# Reading a minibinder's interface with EthD

The starting design is a 69-residue minibinder that lays its first strand alongside a target strand, rests its second helix against the target's helices, and tucks its C-terminus into a pocket. The target is the ethyl tert-butyl ether degradation protein EthD from an unclassified Microbacterium.

Target sequence: MSDTEVKGLLMVQMEVAPEDVAELDAWYWEEHIPERLACPGFLSARRFQMADGSPKFVALYELDGIGALETSEYRHVIENSTARTKAVGRMATITRVEYVELHDPAPQGEPAAP

Starting design: MSEEERAALRRLRERILNREMRNPSVRIERLEGGGARITLREGDEEVTLEIDPDDEEAWDLIDLLIAQD

Predicted complex (target, then binder):
């Protein structure tokens, strides 16, 4: 994709029972995030927990563009999910949303640099 | 699950596999008794399905949705 496509964000919220937090965390760091970051267009991944300490989490994946979610590499990993991924997902309440980045309109007098 | 809900499940699965979804918002909520509620939003449309804990076809859809995370 050579055009200037806006970046994307994949947001995944997960809530699990307290006893499942350790496996959710281990699965994310050991398997899931490495799988996603290996896909073209997945630029970074960050995870956060509700500030009150409840077992509610969000994962944010920065994408080179929403098209990152349509690559053959991404399709392959979702079509070949591991038994661990299925088990973790079934223990969670999940919300998944895709966003596109908005840009602050810069003053027109700025130098022509990225 | 009603016949109508079963048909909706199969259409949802086909749309996911055929990459026909445009900017979907997906929520999977566990229910008392071990089932789940799936809420899918796409633009102004919203579809909600409740599945039983032993409904293998419905859990295969959940596995597919989870895999998109």
């Amino acid at each position: 994709m050579s055009d200037t496509e806006v970046k994307g964000l994949l947001m995944v919220q997960m809530e699990v029972a307290p006893e499942d937090v350790a496996e959710l965390d281990a699965w994310y760091w050991e398997e899931h995030i490495p799988e996603r970051l290996a896909c073209p267009g997945f630029l970074s991944a960050r995870r956060f927990q509700m500030a009150d300490g409840s077992p509610k989490f969000v994962a944010l994946y920065e994408l080179d563009g929403i098209g990152a979610l349509e690559t053959s590499e991404y399709r392959h990993v979702i079509e070949n999910s591991t038994a661990r991924t299925k088990a973790v997902g079934r223990m969670a309440t999940i919300t998944r949303v895709e966003y596109v980045e908005l840009h602050d309109p810069a003053p027109q007098g700025e130098p022509a640099a990225p | 699950m009603s016949e109508e809900e079963r048909a909706a499940l199969r259409r949802l699965r086909e749309r996911i596999l055929n990459r026909e979804m445009r900017n979907p918002s997906v929520r999977i909520e566990r229910l008392e008794g071990g089932g789940a509620r799936i809420t899918l939003r796409e633009g102004d449309e919203e579809v909600t399905l409740e599945i039983d804990p032993d409904d293998e076809e419905a859990w295969d859809l959940i596995d597919l949705l989870i895999a998109q995370d």

Binder V26 and I28 pair backbones with target R96 and I94, while binder D69 reaches target V12, M14 and H32 in the pocket. All structures and outcomes here are computed, with nothing measured in a lab. Each trial alters the running best, and its substitutions are kept only where stated.

## The strand edge and second helix

Trial 1. Binder P24 only grazes target R96 and V97, as binder R27 does target I94 and T95. What do P24D and R27E do?

Prediction: The variant outperforms the start in silico by a wide margin and becomes the running best. D24 takes over from V26 in backbone pairing with target R96, and E27 rests against target T93. Unlike proline, aspartate has a backbone NH to donate, which may help, but neither substitution is tested alone.

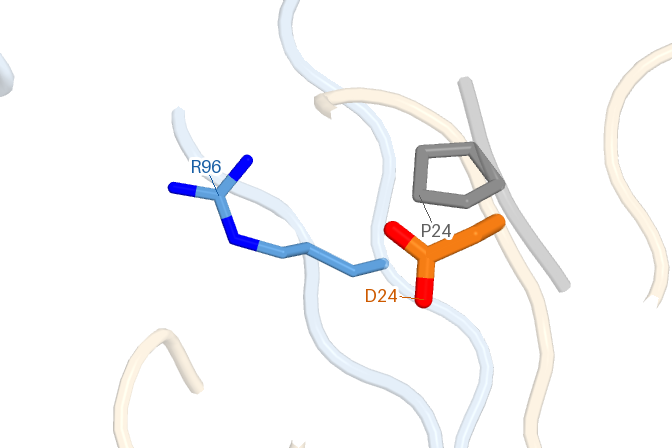
P24D beside target R96, with the old binder overlaid on the new pose, the old side chain gray, the new orange and target residues blue. The close-ups each come from a single predicted structure, whose polar contacts are dashed; the discussion ignores those that don't recur across predictions.

Trial 2. Binder D24 pairs with target R96, R30 brushes target R90, and D63 contacts target K86 while salt-bridging target R90. What follows from D24N, R30M and D63Q?

Prediction: This design underperforms heavily in silico. N24 keeps the pairing, M30 finds no lasting partner, and Q63 retains only target K86. Losing the salt bridge is a plausible cause.

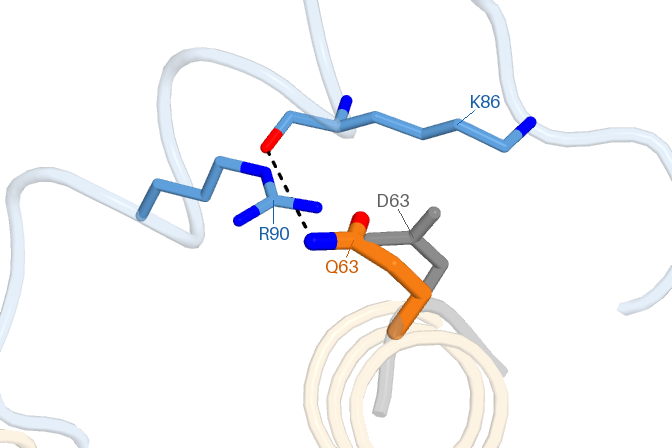
D63Q with target K86 and R90.

Trial 3. Binder I66 lies against target G89, R90 and I94. What if I66V accompanies D24P, at the position paired with target R96?

Prediction: In silico, the pair falls far below the running best. The binder repositions, backbone pairing returns to V26 and I28, and V66 lets go of target R90. Either substitution could be responsible.

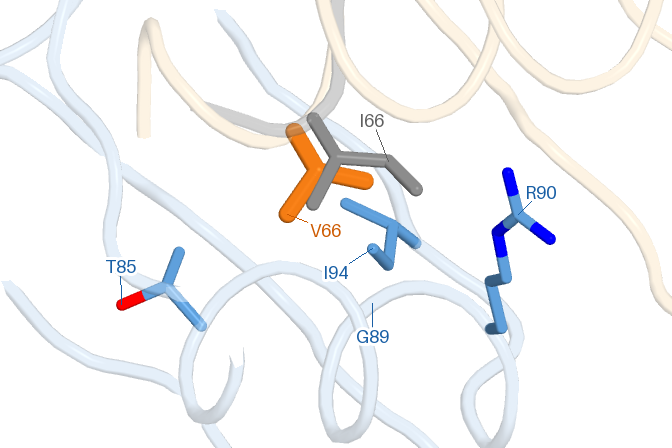
I66V among target T85, G89, R90 and I94.

Trial 4. Binder N23 contacts target V97 and E98, R30 skims target R90, and A67 meets target R36 and I78. How do N23D, R30G and A67Y fare?

Prediction: They underperform severely in silico, and the binder cannot be placed reliably. Tyrosine might crowd the helix contact, or glycine loosen the strand, but there are no contacts to judge by.

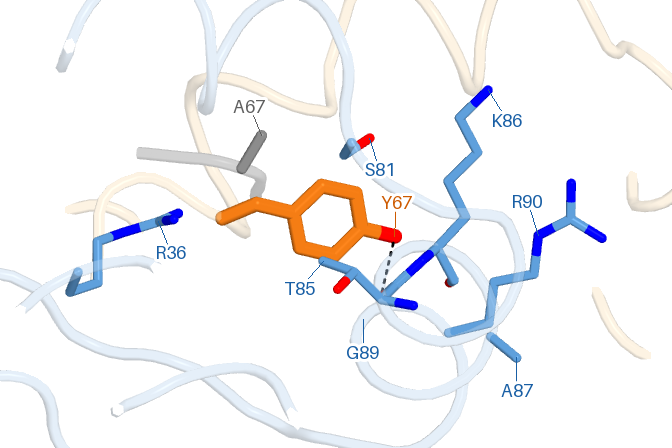
A67Y near target R36, S81, T85 and K86.

## The C-terminus and the loop before the strand

Trial 5. Binder D24 pairs with target R96, D63 bridges to target R90, and Q68's backbone hydrogen-bonds to target Y74 and R96. What about D24Y, D63K and Q68I?

Prediction: The combination underperforms in silico. Y24 stays paired, but I68 loses those hydrogen bonds, and K63 trades the salt bridge for a positive charge beside target K86. Repulsion probably contributes.

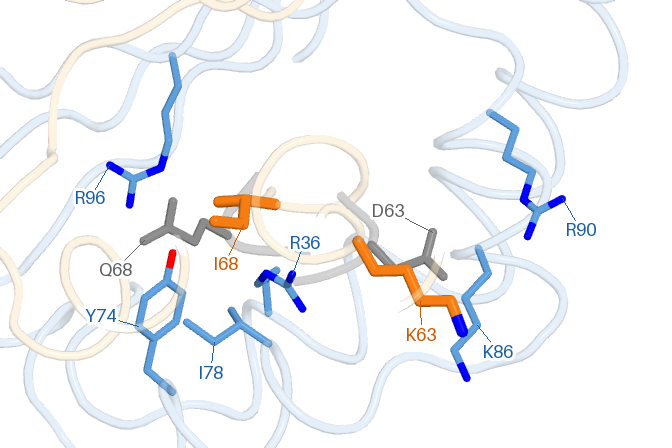
Q68I and D63K with target Y74, K86, R90 and R96.

Trial 6. Binder Q68 leans on target R96, which D69 salt-bridges while touching target V12, H32 and I94. Where do Q68M and D69T lead?

Prediction: The result is about level in silico, so the running best stands. M68 adds contact with target I78, and T69 reaches target M14 and makes a side-chain hydrogen bond to target H32. These gains may offset the lost salt bridge.

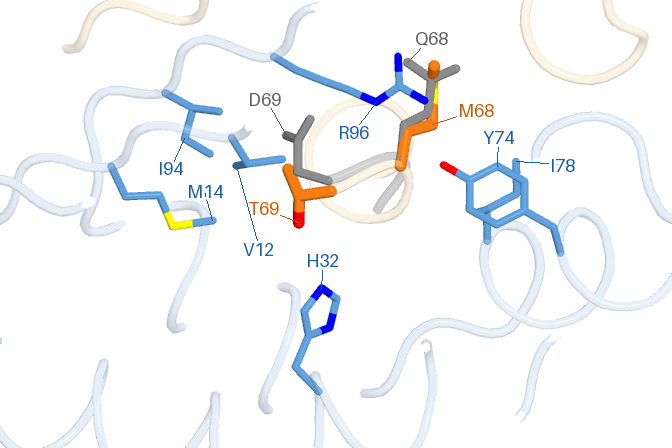
D69T and Q68M with target M14, H32, I78 and R96.

Trial 7. Binder I66 touches target G89, R90 and I94, and Q68 bonds to target Y74 and R96. What comes of I66L and Q68W?

Prediction: Together they underperform sharply in silico. The binder moves, L66 loses target I94, and W68 gains no new partner. Leucine's different branching or tryptophan's bulk may fit poorly.

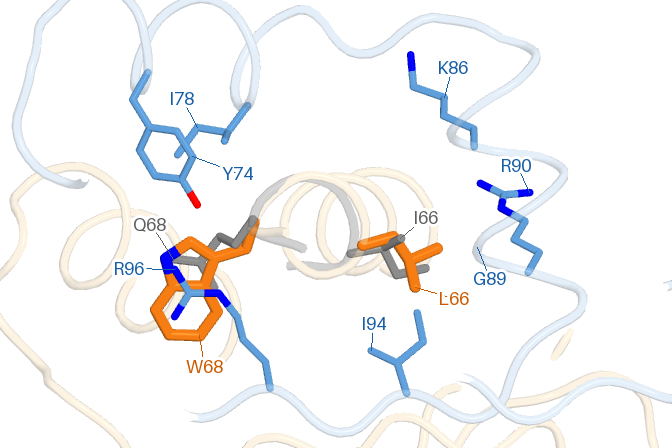
Q68W and I66L with target Y74, G89, I94 and R96.

Trial 8. Binder R19 contacts target L69, E70 and R75 and salt-bridges target E98, while W59 lies against target R90. How does the design take R19I and W59Q?

Prediction: It greatly underperforms in silico. I19 keeps only target R75, and Q59 scarcely reaches target R90. Aromatic rings sit well against arginine, so removing the tryptophan may be the cost, though the loop loses contacts too.

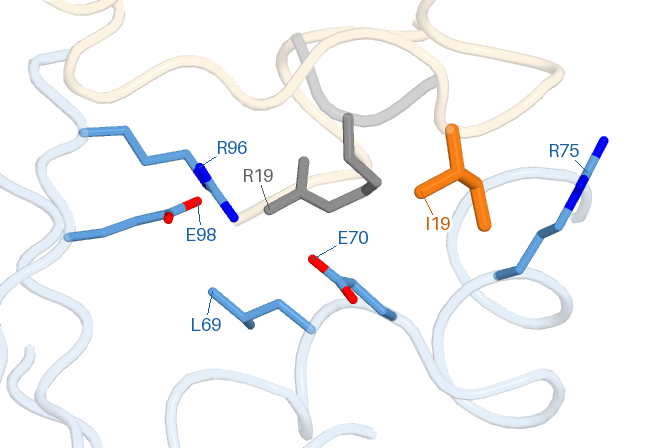
R19I with target L69, E70, R75 and E98.

Trial 9. Binder I66 touches target G89, R90 and I94, Q68 leans on target R96, and D69 salt-bridges that same arginine. What happens with I66V, Q68M and D69T together?

Prediction: This set outperforms the running best in silico and is carried forward. The binder resettles, with V66 against target T85, V88, G89 and I94, M68 against target I78, and T69 bonded to target H32 and R36. Only I66V separates this design from trial 6, so valine helps in this setting, perhaps by letting the helix seat more snugly. Its presence in trial 3 shows how much the accompanying substitutions matter.

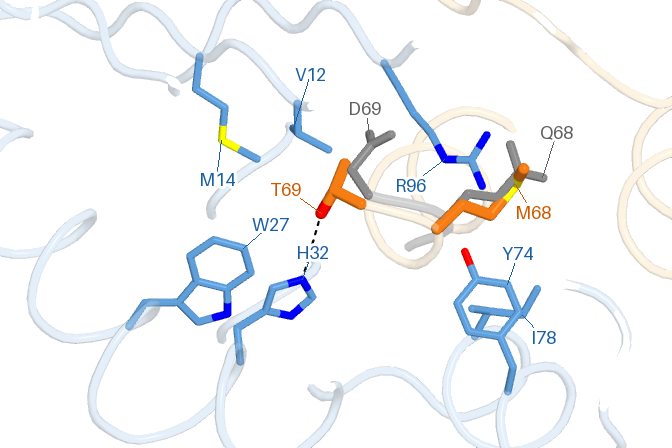
D69T and Q68M with target V12, M14, H32 and I78.

## The pocket and its surroundings

Trial 10. Binder V26 pairs with target R96, V66 nestles by target T85 and V88, and T69 bonds to target H32 and R36. What is the effect of V26W, V66Y and T69I?

Prediction: The trio underperforms by a large margin in silico. W26 adds target I94 and I69 adds target W27 and I94, but Y66 loses target T85 and V88, and threonine's hydroxyl bond disappears. Extra nonpolar bulk seems a poor trade for fit.

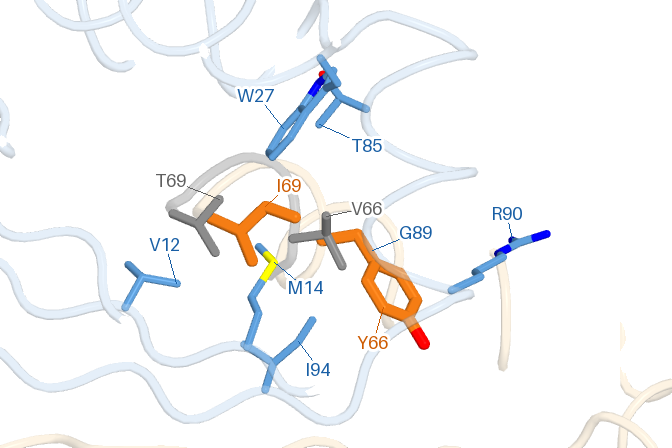
T69I and V66Y with target W27, T85, G89 and I94.

Trial 11. Binder R19 salt-bridges target E70 and E98, S25 grazes target R96 and V97, and T69 sits against target V12 and M14. What do R19H, S25Q and T69W bring?

Prediction: They bring a steep drop in silico, with no dependable arrangement of the complex. Tryptophan may be too large for the pocket, though that is conjecture.

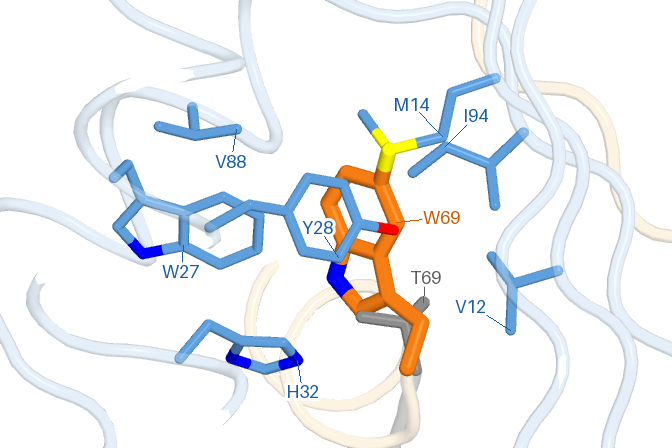
T69W among target V12, M14, W27 and H32.

Trial 12. Binder R22 lightly contacts target E98, and T69's hydroxyl bonds to target H32. How do R22M and T69I compare?

Prediction: The running best outperforms them in silico. M22 stays peripheral, while I69 keeps the backbone bonds and adds target W27 and I94. Isoleucine has no hydroxyl to offer the histidine, which may explain the decline.

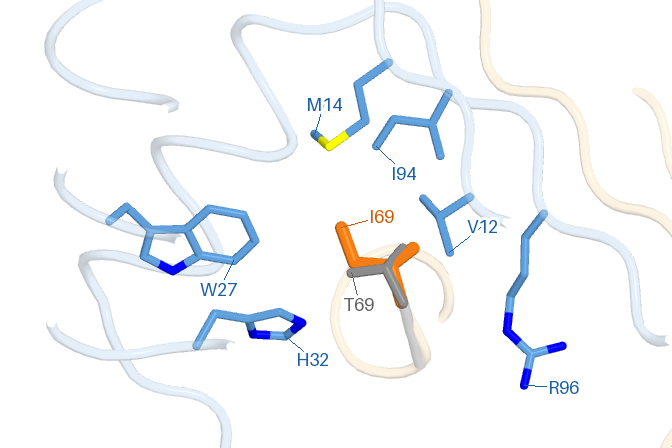
T69I with target W27, H32 and I94.

Trial 13. Binder R30 hydrogen-bonds to target R90 and T93, D60 has no regular partner, and T69 bonds to target H32 and R36. What results from R30P, D60E and T69D?

Prediction: In silico, the variant underperforms. P30 touches target A92 and T93 without hydrogen bonds, E60 stays unengaged, and D69 regains the salt bridge to target R96 but lacks threonine's side-chain bond. The lost hydrogen bonds probably outweigh the restored charge pair.

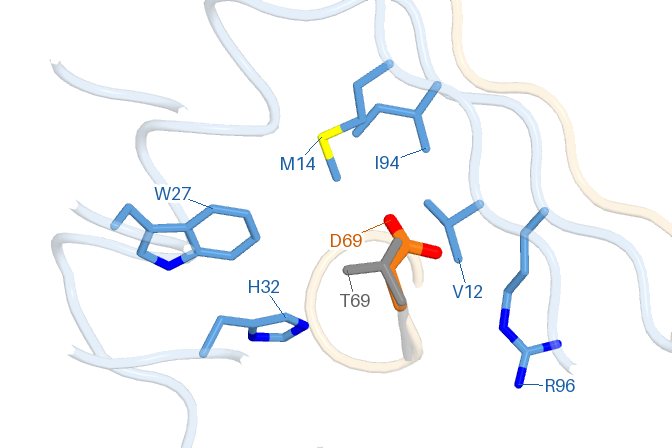
T69D with target V12, M14, H32 and R96.

## The loop, strand and helix face

Trial 14. Binder R19 bridges to target E70 and E98 but lies near positive target R96. Binder D24 pairs backbones with like-charged target E98, and S25 skims target V97. What do R19G, D24P and S25K change?

Prediction: The design outperforms in silico and becomes the running best. G19 and P24 make only faint contact, K25 rests on target V97, and binder N23 hydrogen-bonds to target E98. Relief of like-charge repulsion may repay the lost salt bridges. Proline may also be easier to accept than in trial 3, since binder V26 already pairs with target R96.

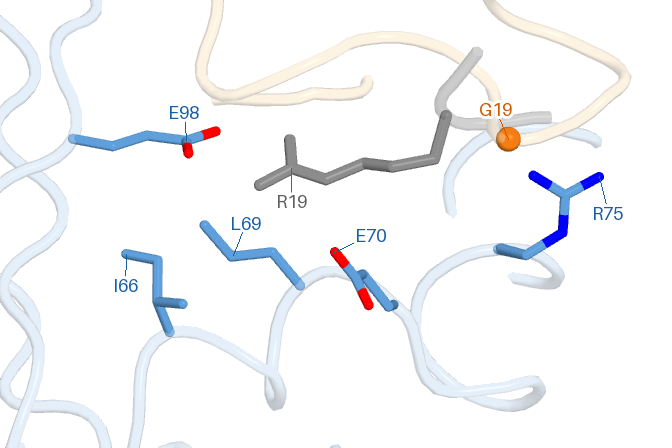
R19G with target E70, R75 and E98.

Trial 15. Binder V26 pairs with target R96, and T69 contacts target V12, M14, H32 and R36. Where do V26D and T69G leave the design?

Prediction: It underperforms markedly in silico. D26 preserves valine's contacts, but G69 keeps only a backbone bond to target H32. An emptied pocket is a likely cause, although aspartate is also a poor strand former.

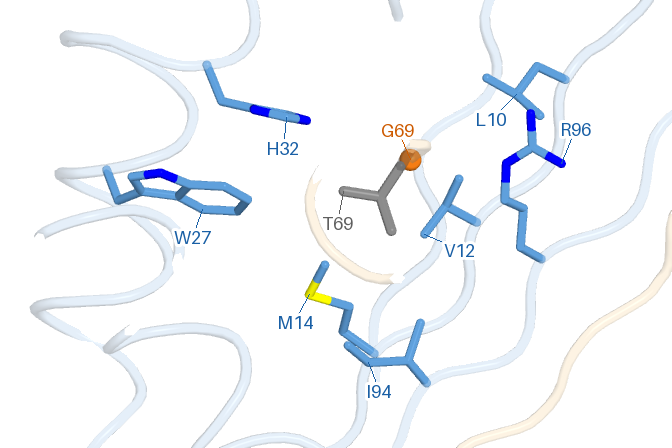
T69G with target V12, M14 and H32.

Trial 16. Binder K25, I28 and W59 rest on target V97, I94 and R90, respectively. What about K25P, I28Y and W59I?

Prediction: The running best far outperforms this variant in silico. P25 holds its contact and Y28 adds a hydrogen bond to target G89, but I59 disengages. As in trial 8, losing tryptophan may matter, and proline could also strain the strand.

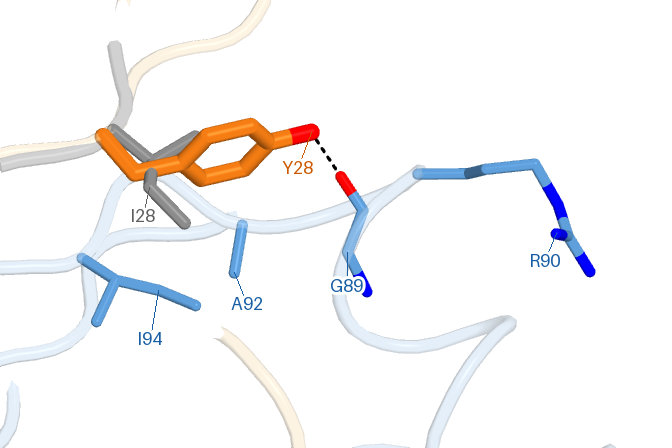
I28Y with target G89, R90, A92 and I94.

Trial 17. Binder D63 bridges to target R90, V66 fits beside target T85 and V88, and A67 meets target R36 and I78. How do D63Q, V66I and A67M turn out?

Prediction: They underperform drastically in silico, leaving no trustworthy placement to inspect. Removing the charge while enlarging closely seated side chains may unsettle the helix contact.

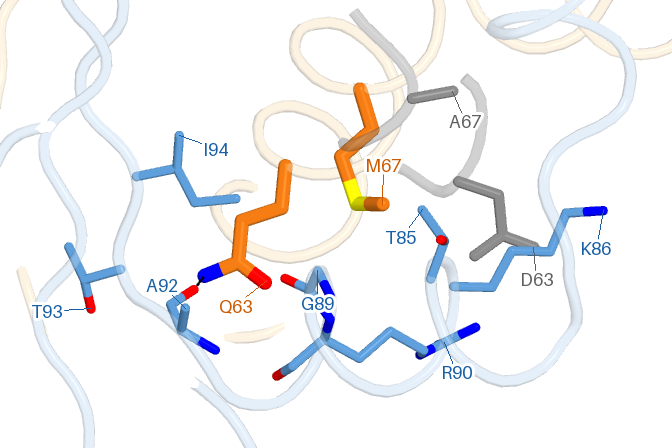
A67M and D63Q with target T85, K86, G89 and R90.

## The whole interface

The overall best comes from trial 14 and far outperforms the start in silico, with a confidently predicted interface. It carries R19G, S25K, R27E, I66V, Q68M and D69T, with position 24 back at proline.

Final design: MSEEERAALRRLRERILNGEMRNPKVEIERLEGGGARITLREGDEEVTLEIDPDDEEAWDLIDLLVAMT

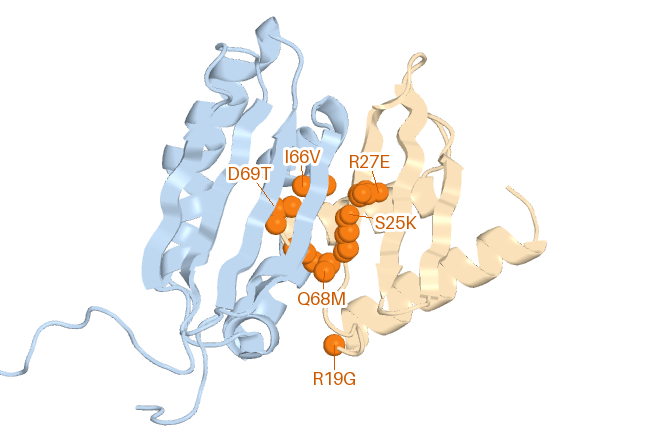
The final complex, with the target pale blue, the binder pale orange and side chains that differ from the start as orange spheres.

What does EthD want from a binder? The predictions favor a strand with β-branched V26 and I28 paired to target R96 and I94, and with R30 hydrogen-bonding nearby. On the binder's helix, they favor aromatic W59 and acidic D63 around target R90, compact V66 and A67, and flexible M68 against target I78 and R96. At the tip, they favor small, polar T69, which touches target V12 and M14 while bonding to target H32.

The predictions argue against bulky replacements at binder positions 66 to 69, glycine or isoleucine at 69, and removal of the ring at 59 or the negative charge at 63. Because the substitutions come in groups, most of these preferences remain inferences.